Single substitutions in a minibinder against a DUF7668 domain-containing protein

The target is a DUF7668 domain-containing protein from an uncultured Deinococcus species.

Target sequence: MSEVQGQAPAEIRRTVELLVHGDLLELINENLLHPQLLQITQTGQGGLPIIEKTIERYPGIMTMPPEEQFGHVTFYELRDRTTPGDVTQVILDLWFDEQVSDLSAIFETVPSRPDYGFRLSDVHVL

Starting binder sequence: PPYPKKRPRRVLTPEDLRRYRRLKDIFLRRKGPEAYVDFSYFYQMSLEEQAEKLGMDVEELRALL

All structures and effects on binding described here are computed predictions, and none has been measured.

Should leucine be adopted in place of the binder's Tyr20, the target is predicted to be held more weakly. The substitution, in the first helix, exchanges an aromatic ring and its hydroxyl for a smaller, purely aliphatic side chain. Neither the starting design nor the mutant can be placed reliably on the target, so no particular contact accounts for the difference. The starting design remains the template, meaning the best design so far, on which each new mutant is built.

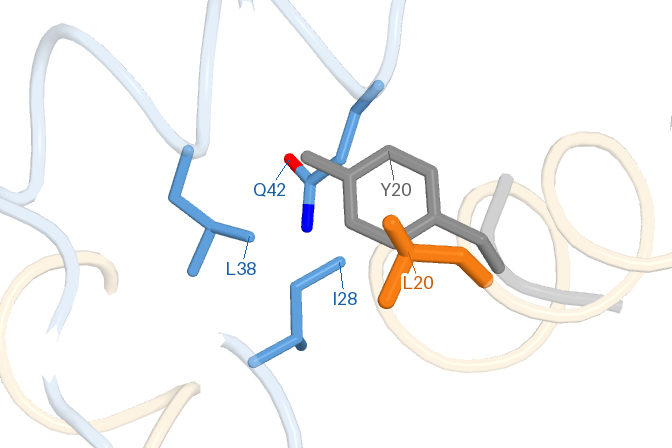
Leucine (orange) in place of the binder's Tyr20 (gray), with target residues Ile28, Leu38 and Gln42 in blue and the old binder laid onto the new pose. Here and below, any dashes link polar atoms that lie close in one sampled model; the discussion ignores those that don't recur across predictions.

The mutant with phenylalanine in place of Arg10 shows poorer predicted binding. This residue lies in the loop leading into the binder's first helix, where the substitution removes a positive charge and adds a hydrophobic ring. The pose is uncertain with either side chain, which leaves the loss unexplained, and arginine stays.

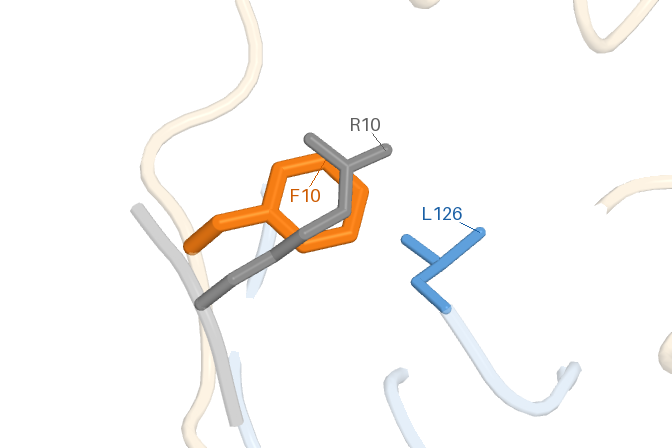
Phenylalanine in place of the binder's Arg10, with the target's Leu126.

Engineered into the template, tyrosine in place of Leu17 loosens modelled binding to the target. Tyrosine brings a larger, more rigid side chain with a polar tip to the first helix. The binder still has no well-defined position on the target, so the extra bulk cannot be tied to a specific clash.

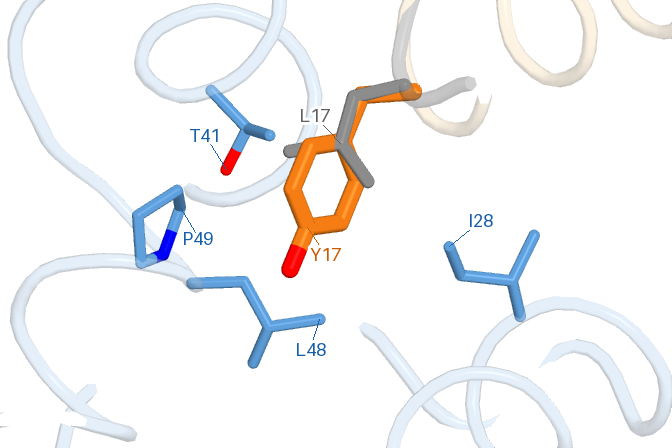
Tyrosine in place of the binder's Leu17, with target residues Ile28, Thr41, Leu48 and Pro49 and the old binder laid onto the new pose.

Should valine take the place of Leu17 instead, the hold on the target is again expected to weaken. Valine is shorter than leucine, but it branches close to the backbone and is less comfortable in a helix. That could be a cost here, although without a trustworthy pose the idea cannot be checked against contacts. The template keeps its leucine.

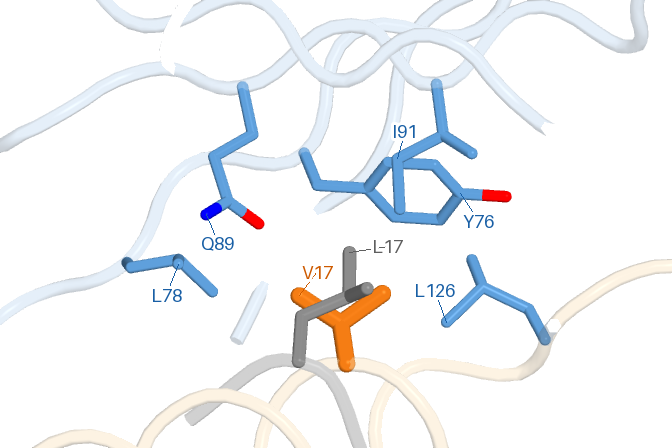
Valine in place of the binder's Leu17, with target residues Tyr76, Leu78, Gln89, Ile91 and Leu126.

The mutant carrying alanine in place of Arg21 shows weaker binding in the prediction. Alanine suits the first helix well, but it gives up the reach and charge of arginine. How the binder meets the target remains unresolved before and after, and the substitution is set aside.

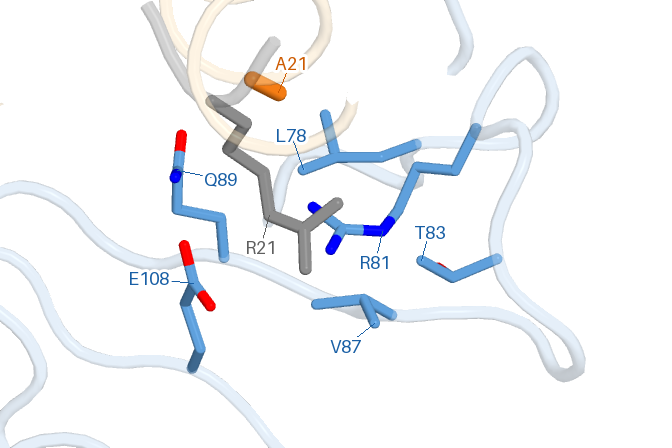
Alanine in place of the binder's Arg21, with target residues Leu78, Arg81, Thr83, Val87, Gln89 and Glu108.

Introduced into the template, valine in place of Lys24 loosens the predicted association. A long, flexible, positively charged side chain in the first helix becomes a short, branched, neutral one. Neither form docks convincingly, so the lost charge cannot be separated from the altered shape.

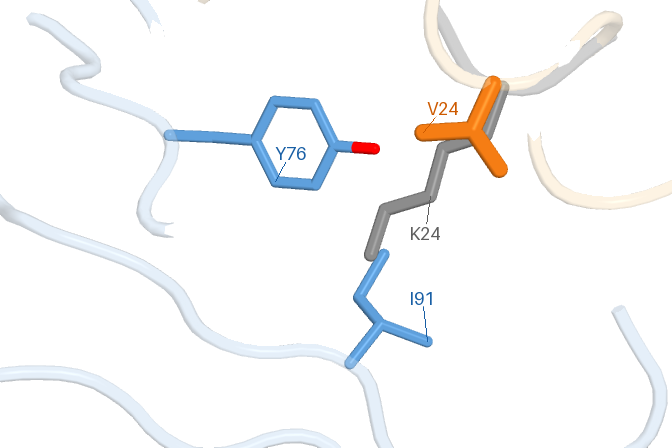
Valine in place of the binder's Lys24, with target residues Tyr76 and Ile91 and the old binder laid onto the new pose.

If tryptophan is adopted in place of Phe39, the target is predicted to be bound less firmly. This substitution, in the binder's second helix, keeps the aromatic character while enlarging the ring system. It brings no dependable pose and hence no contacts to interpret, and the starting design continues as the template.

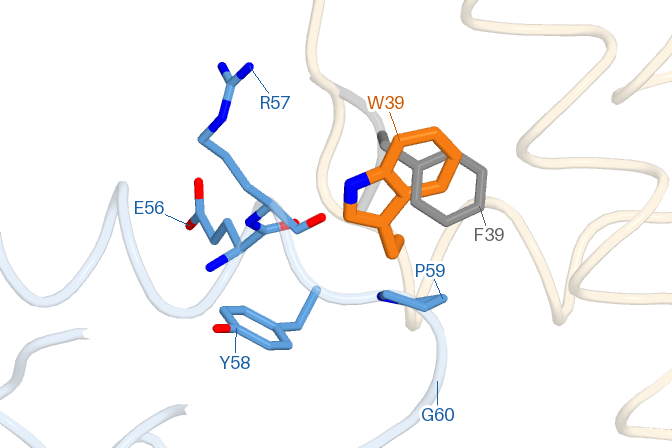
Tryptophan in place of the binder's Phe39, with target residues Glu56, Arg57, Tyr58, Pro59 and Gly60 and the old binder laid onto the new pose.

The mutant with alanine in place of Leu17 shows better predicted binding. Whereas the leucine form has no settled position, this binder takes up a defined one, with the methyl group of Ala17 resting against Tyr76 on a strand of the target. Since tyrosine and valine both fare worse than leucine, the benefit does not simply follow size. A plausible reading is that alanine is both small enough to let the first helix approach the strand and, unlike valine, favorable to the helix itself. This mutant becomes the template.

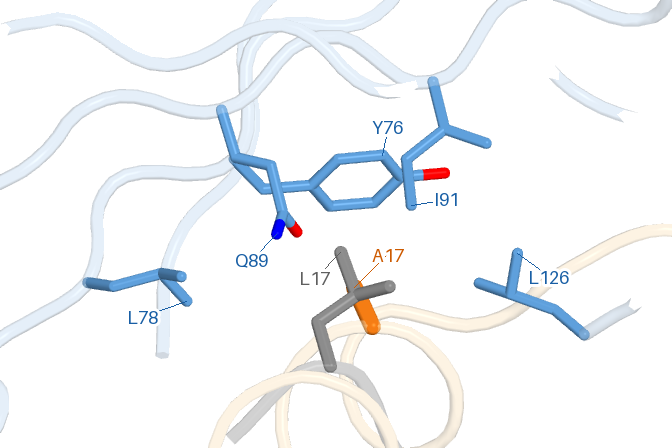
Alanine in place of the binder's Leu17, with target residues Tyr76, Leu78, Gln89, Ile91 and Leu126.

Engineered into the new template, alanine in place of Tyr43 greatly loosens predicted binding. From the second helix, Tyr43 lies against the target's His124 and Leu126 and forms a hydrogen bond to the backbone of that leucine, the last residue of the target chain. Alanine can supply neither the broad ring surface nor the hydrogen bond, and the mutant loses its defined pose. The tyrosine therefore appears to be an anchor, although the shares of ring and hydroxyl are not separated.

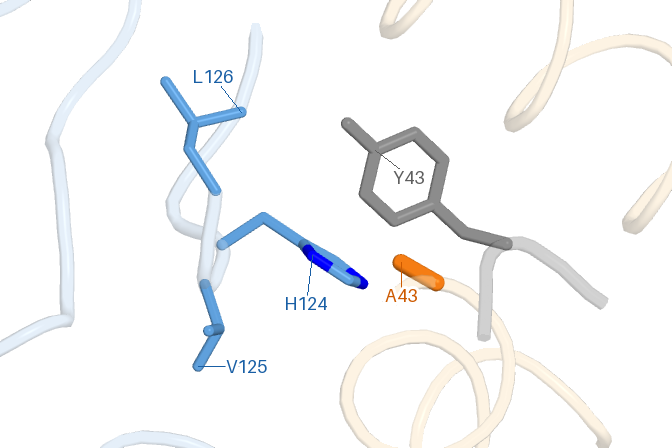
Alanine in place of the binder's Tyr43, with target residues His124, Val125 and Leu126.

Should glycine replace Pro33, the target is expected to be held far more weakly. The proline sits at the start of the binder's second helix and touches Gln45 in a target loop, whereas the glycine mutant cannot be positioned with any assurance. So modest a contact may not explain so large a loss. Proline restricts the backbone and glycine frees it, so the substitution may also unsettle the way this helix is presented.

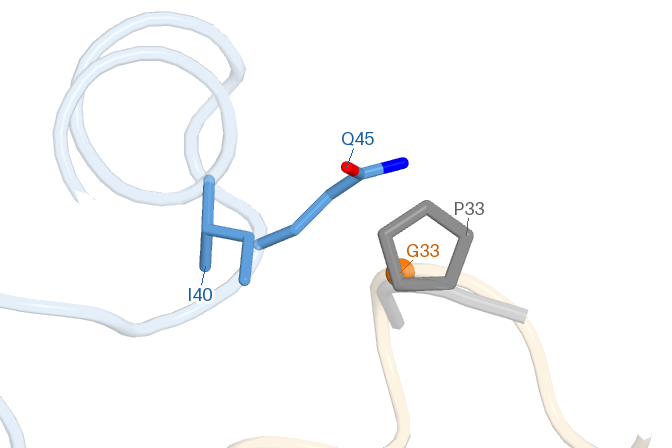
Glycine in place of the binder's Pro33, with target residues Ile40 and Gln45 and the mutant laid onto the earlier design's pose.

The mutant bearing phenylalanine in place of Leu12 shows poorer modelled binding. In the template, Leu12 reaches from the loop before the first helix to the target's Ile91 and Leu126, making a small aliphatic cluster. With phenylalanine the docking becomes uncertain. Both side chains are hydrophobic, which suggests that shape matters here and that a flat, rigid ring fits less readily than leucine.

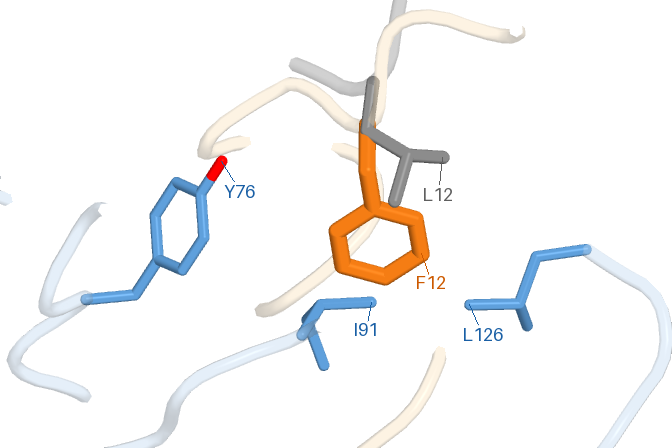
Phenylalanine in place of the binder's Leu12, with target residues Tyr76, Ile91 and Leu126.

Built into the template, valine in place of Ser40 weakens predicted binding to the target. Ser40, in the second helix, forms a hydrogen bond with the target's His124. Valine has no hydroxyl to offer, and the mutant no longer settles into a clear pose. The missing bond may be responsible, as may the added branching within a helix.

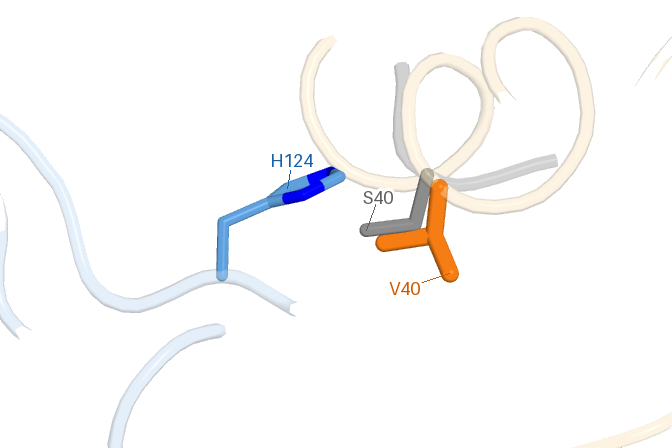
Valine in place of the binder's Ser40, with the target's His124.

Should methionine be adopted in place of Lys24, the predicted hold on the target becomes much weaker. In the present template, the lysine forms a salt bridge with the target's Asp122 and a hydrogen bond to the backbone of the neighboring Ser121. Methionine has a similar length and flexibility but can replace neither interaction, and no reliable pose survives. The charged amino group thus seems to be what matters, in keeping with the earlier loss on substituting valine.

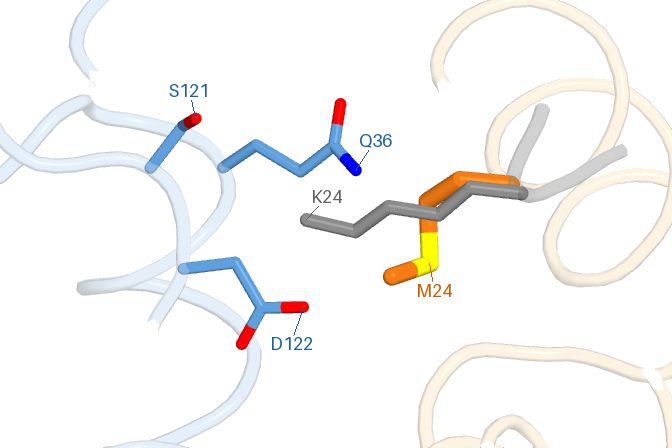
Methionine in place of the binder's Lys24, with target residues Gln36, Ser121 and Asp122.

The mutant with histidine in place of Pro14 shows much better predicted binding. Near the start of the first helix, the proline contacts the target's Met1, Glu3 and Tyr76. Histidine instead lies against the target's Ser2 and Leu78 and forms a hydrogen bond to the backbone of Glu77, while elsewhere the binder's Arg7 gains contact with the target's Asp102. The improvement plausibly comes from a ring that can both cover surface and bond to a strand backbone, something the proline side chain cannot do. The template now carries both His14 and Ala17.

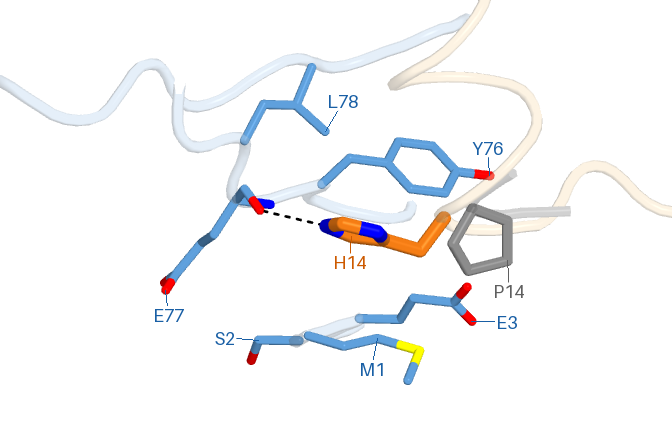
Histidine in place of the binder's Pro14, with target residues Met1, Ser2, Glu3, Tyr76, Glu77 and Leu78.

Engineered into this template, phenylalanine in place of Arg29 loosens computed binding. Arg29, toward the far end of the first helix, donates a hydrogen bond to the target's Thr82, whereas phenylalanine finds no lasting partner. The binder's Arg10 gains a hydrogen bond to the backbone of the target's Leu126, and its Arg22 comes against the target's Arg81, but these additions do not offset the loss. A polar side chain appears better suited to this part of the target.

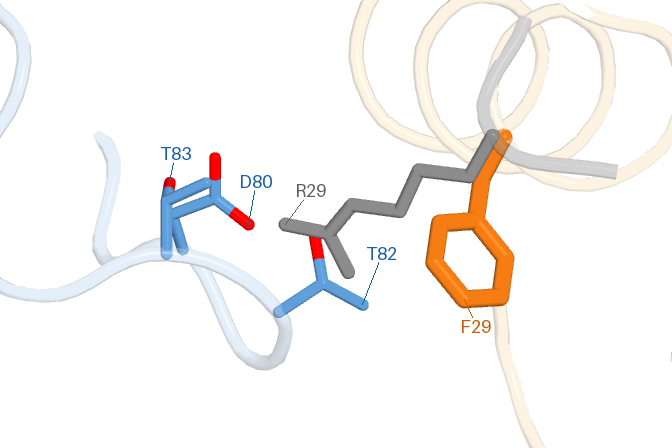
Phenylalanine in place of the binder's Arg29, with target residues Asp80, Thr82 and Thr83.

If arginine takes the place of Tyr20, the target is predicted to be held far less tightly. The ring of Tyr20 sits against the target's Ile106, His124 and Leu126, and the residue also forms a hydrogen bond with the target's Asp122. Arginine might in principle pair with that aspartate, yet the mutant has no credible pose. Together with the earlier leucine mutant, this suggests that neither hydrophobicity nor hydrogen bonding alone is enough, and that the site favors tyrosine's combination of the two.

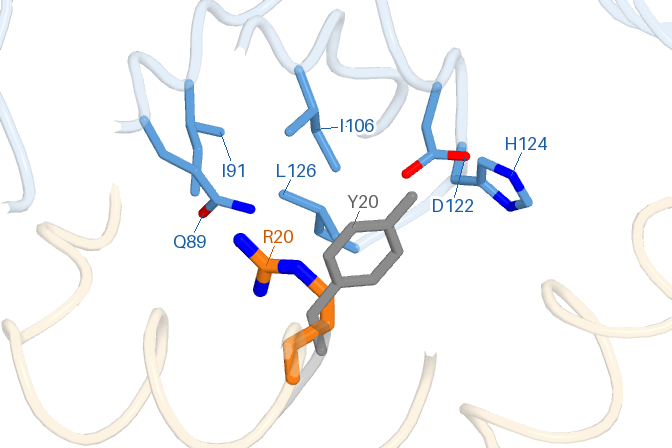
Arginine in place of the binder's Tyr20, with target residues Gln89, Ile91, Ile106, Asp122, His124 and Leu126.

The mutant with arginine in place of Lys24 shows poorer predicted binding. The positive charge is preserved, but its salt bridge moves from the target's Asp122 to Glu108. A hydrogen bond with the target's Ser121 remains, and the binder's Arg10 again picks up the backbone of the target's Leu126. With valine, methionine and arginine all unfavorable, the position seems to need a charge delivered with the particular reach and compact tip of lysine, which is retained.

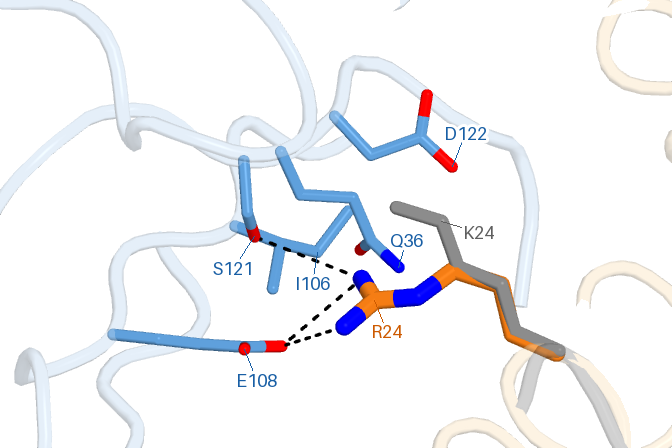
Arginine in place of the binder's Lys24, with target residues Gln36, Ile106, Glu108, Ser121 and Asp122.

Engineered into the template, histidine in place of Gln44 tightens predicted binding to the target. The glutamine, in the second helix, makes no persistent contact. Histidine rests against the target's Val125 and forms a hydrogen bond to its backbone, probably extending the grip that the adjacent binder residue Tyr43 has on the end of the target chain. The substitution is carried forward.

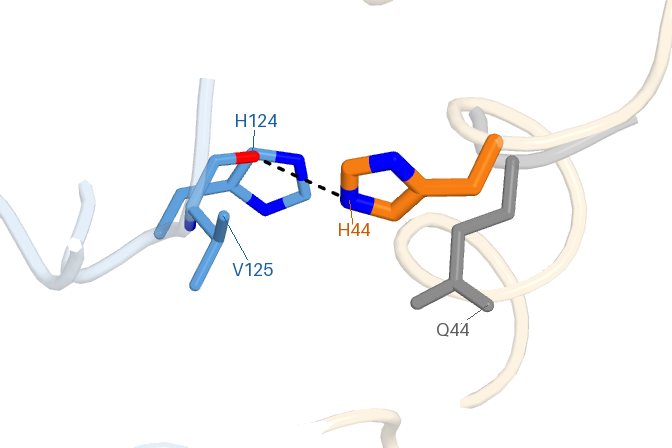
Histidine in place of the binder's Gln44, with target residues His124 and Val125.

The best design overall therefore has histidine in place of Pro14, alanine in place of Leu17 and histidine in place of Gln44. It is predicted to bind far better than the starting design, and its interface is modelled with confidence.

Final binder sequence: PPYPKKRPRRVLTHEDARRYRRLKDIFLRRKGPEAYVDFSYFYHMSLEEQAEKLGMDVEELRALL

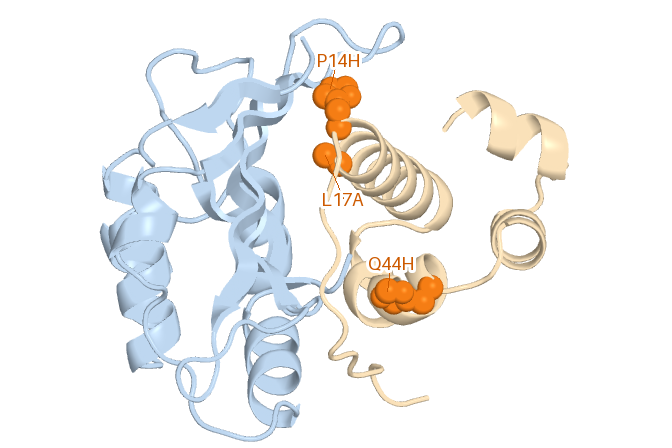
The whole final complex, with the target in pale blue, the binder in pale orange and the side chains that differ from the start as orange spheres.

The predictions favor a binder that surrounds the last residues of the target, from Ser121 to Leu126, with aromatic and hydrogen-bonding side chains. On the binder, Tyr20 and Tyr43 both cover the target's His124 and Leu126, Phe39 adds to the contact with His124, and His44 engages Val125. Lys24 pairs with the target's Asp122, which also accepts hydrogen bonds from the binder's Tyr20 and Tyr36. The latter, not itself varied, also meets the target's Ile40, Gly47 and Ile50. Along the neighboring target strands, the favored binder residues are a histidine at position 14 to reach the backbone of Glu77, an alanine at 17 against Tyr76, and a leucine at 12 against Ile91. The binder's Arg21 forms a salt bridge with the target's Glu108, and its Arg10 bonds to the backbone of the target's Leu126.

The predictions disfavor bulk or branching at binder position 17, larger rings at 12 and 39, a flexible glycine in place of Pro33, and the loss of either tyrosine at 20 or 43. They also disfavor nonpolar replacements for Arg10, Arg21, Lys24, Arg29 and Ser40, and even the conservative arginine at 24. The binder's Asp25 remains close to the like-charged Asp80 of the target, a possible liability that is untested. Above all, the modelled target favors side chains that combine close packing with a well-placed hydrogen bond, often to its backbone.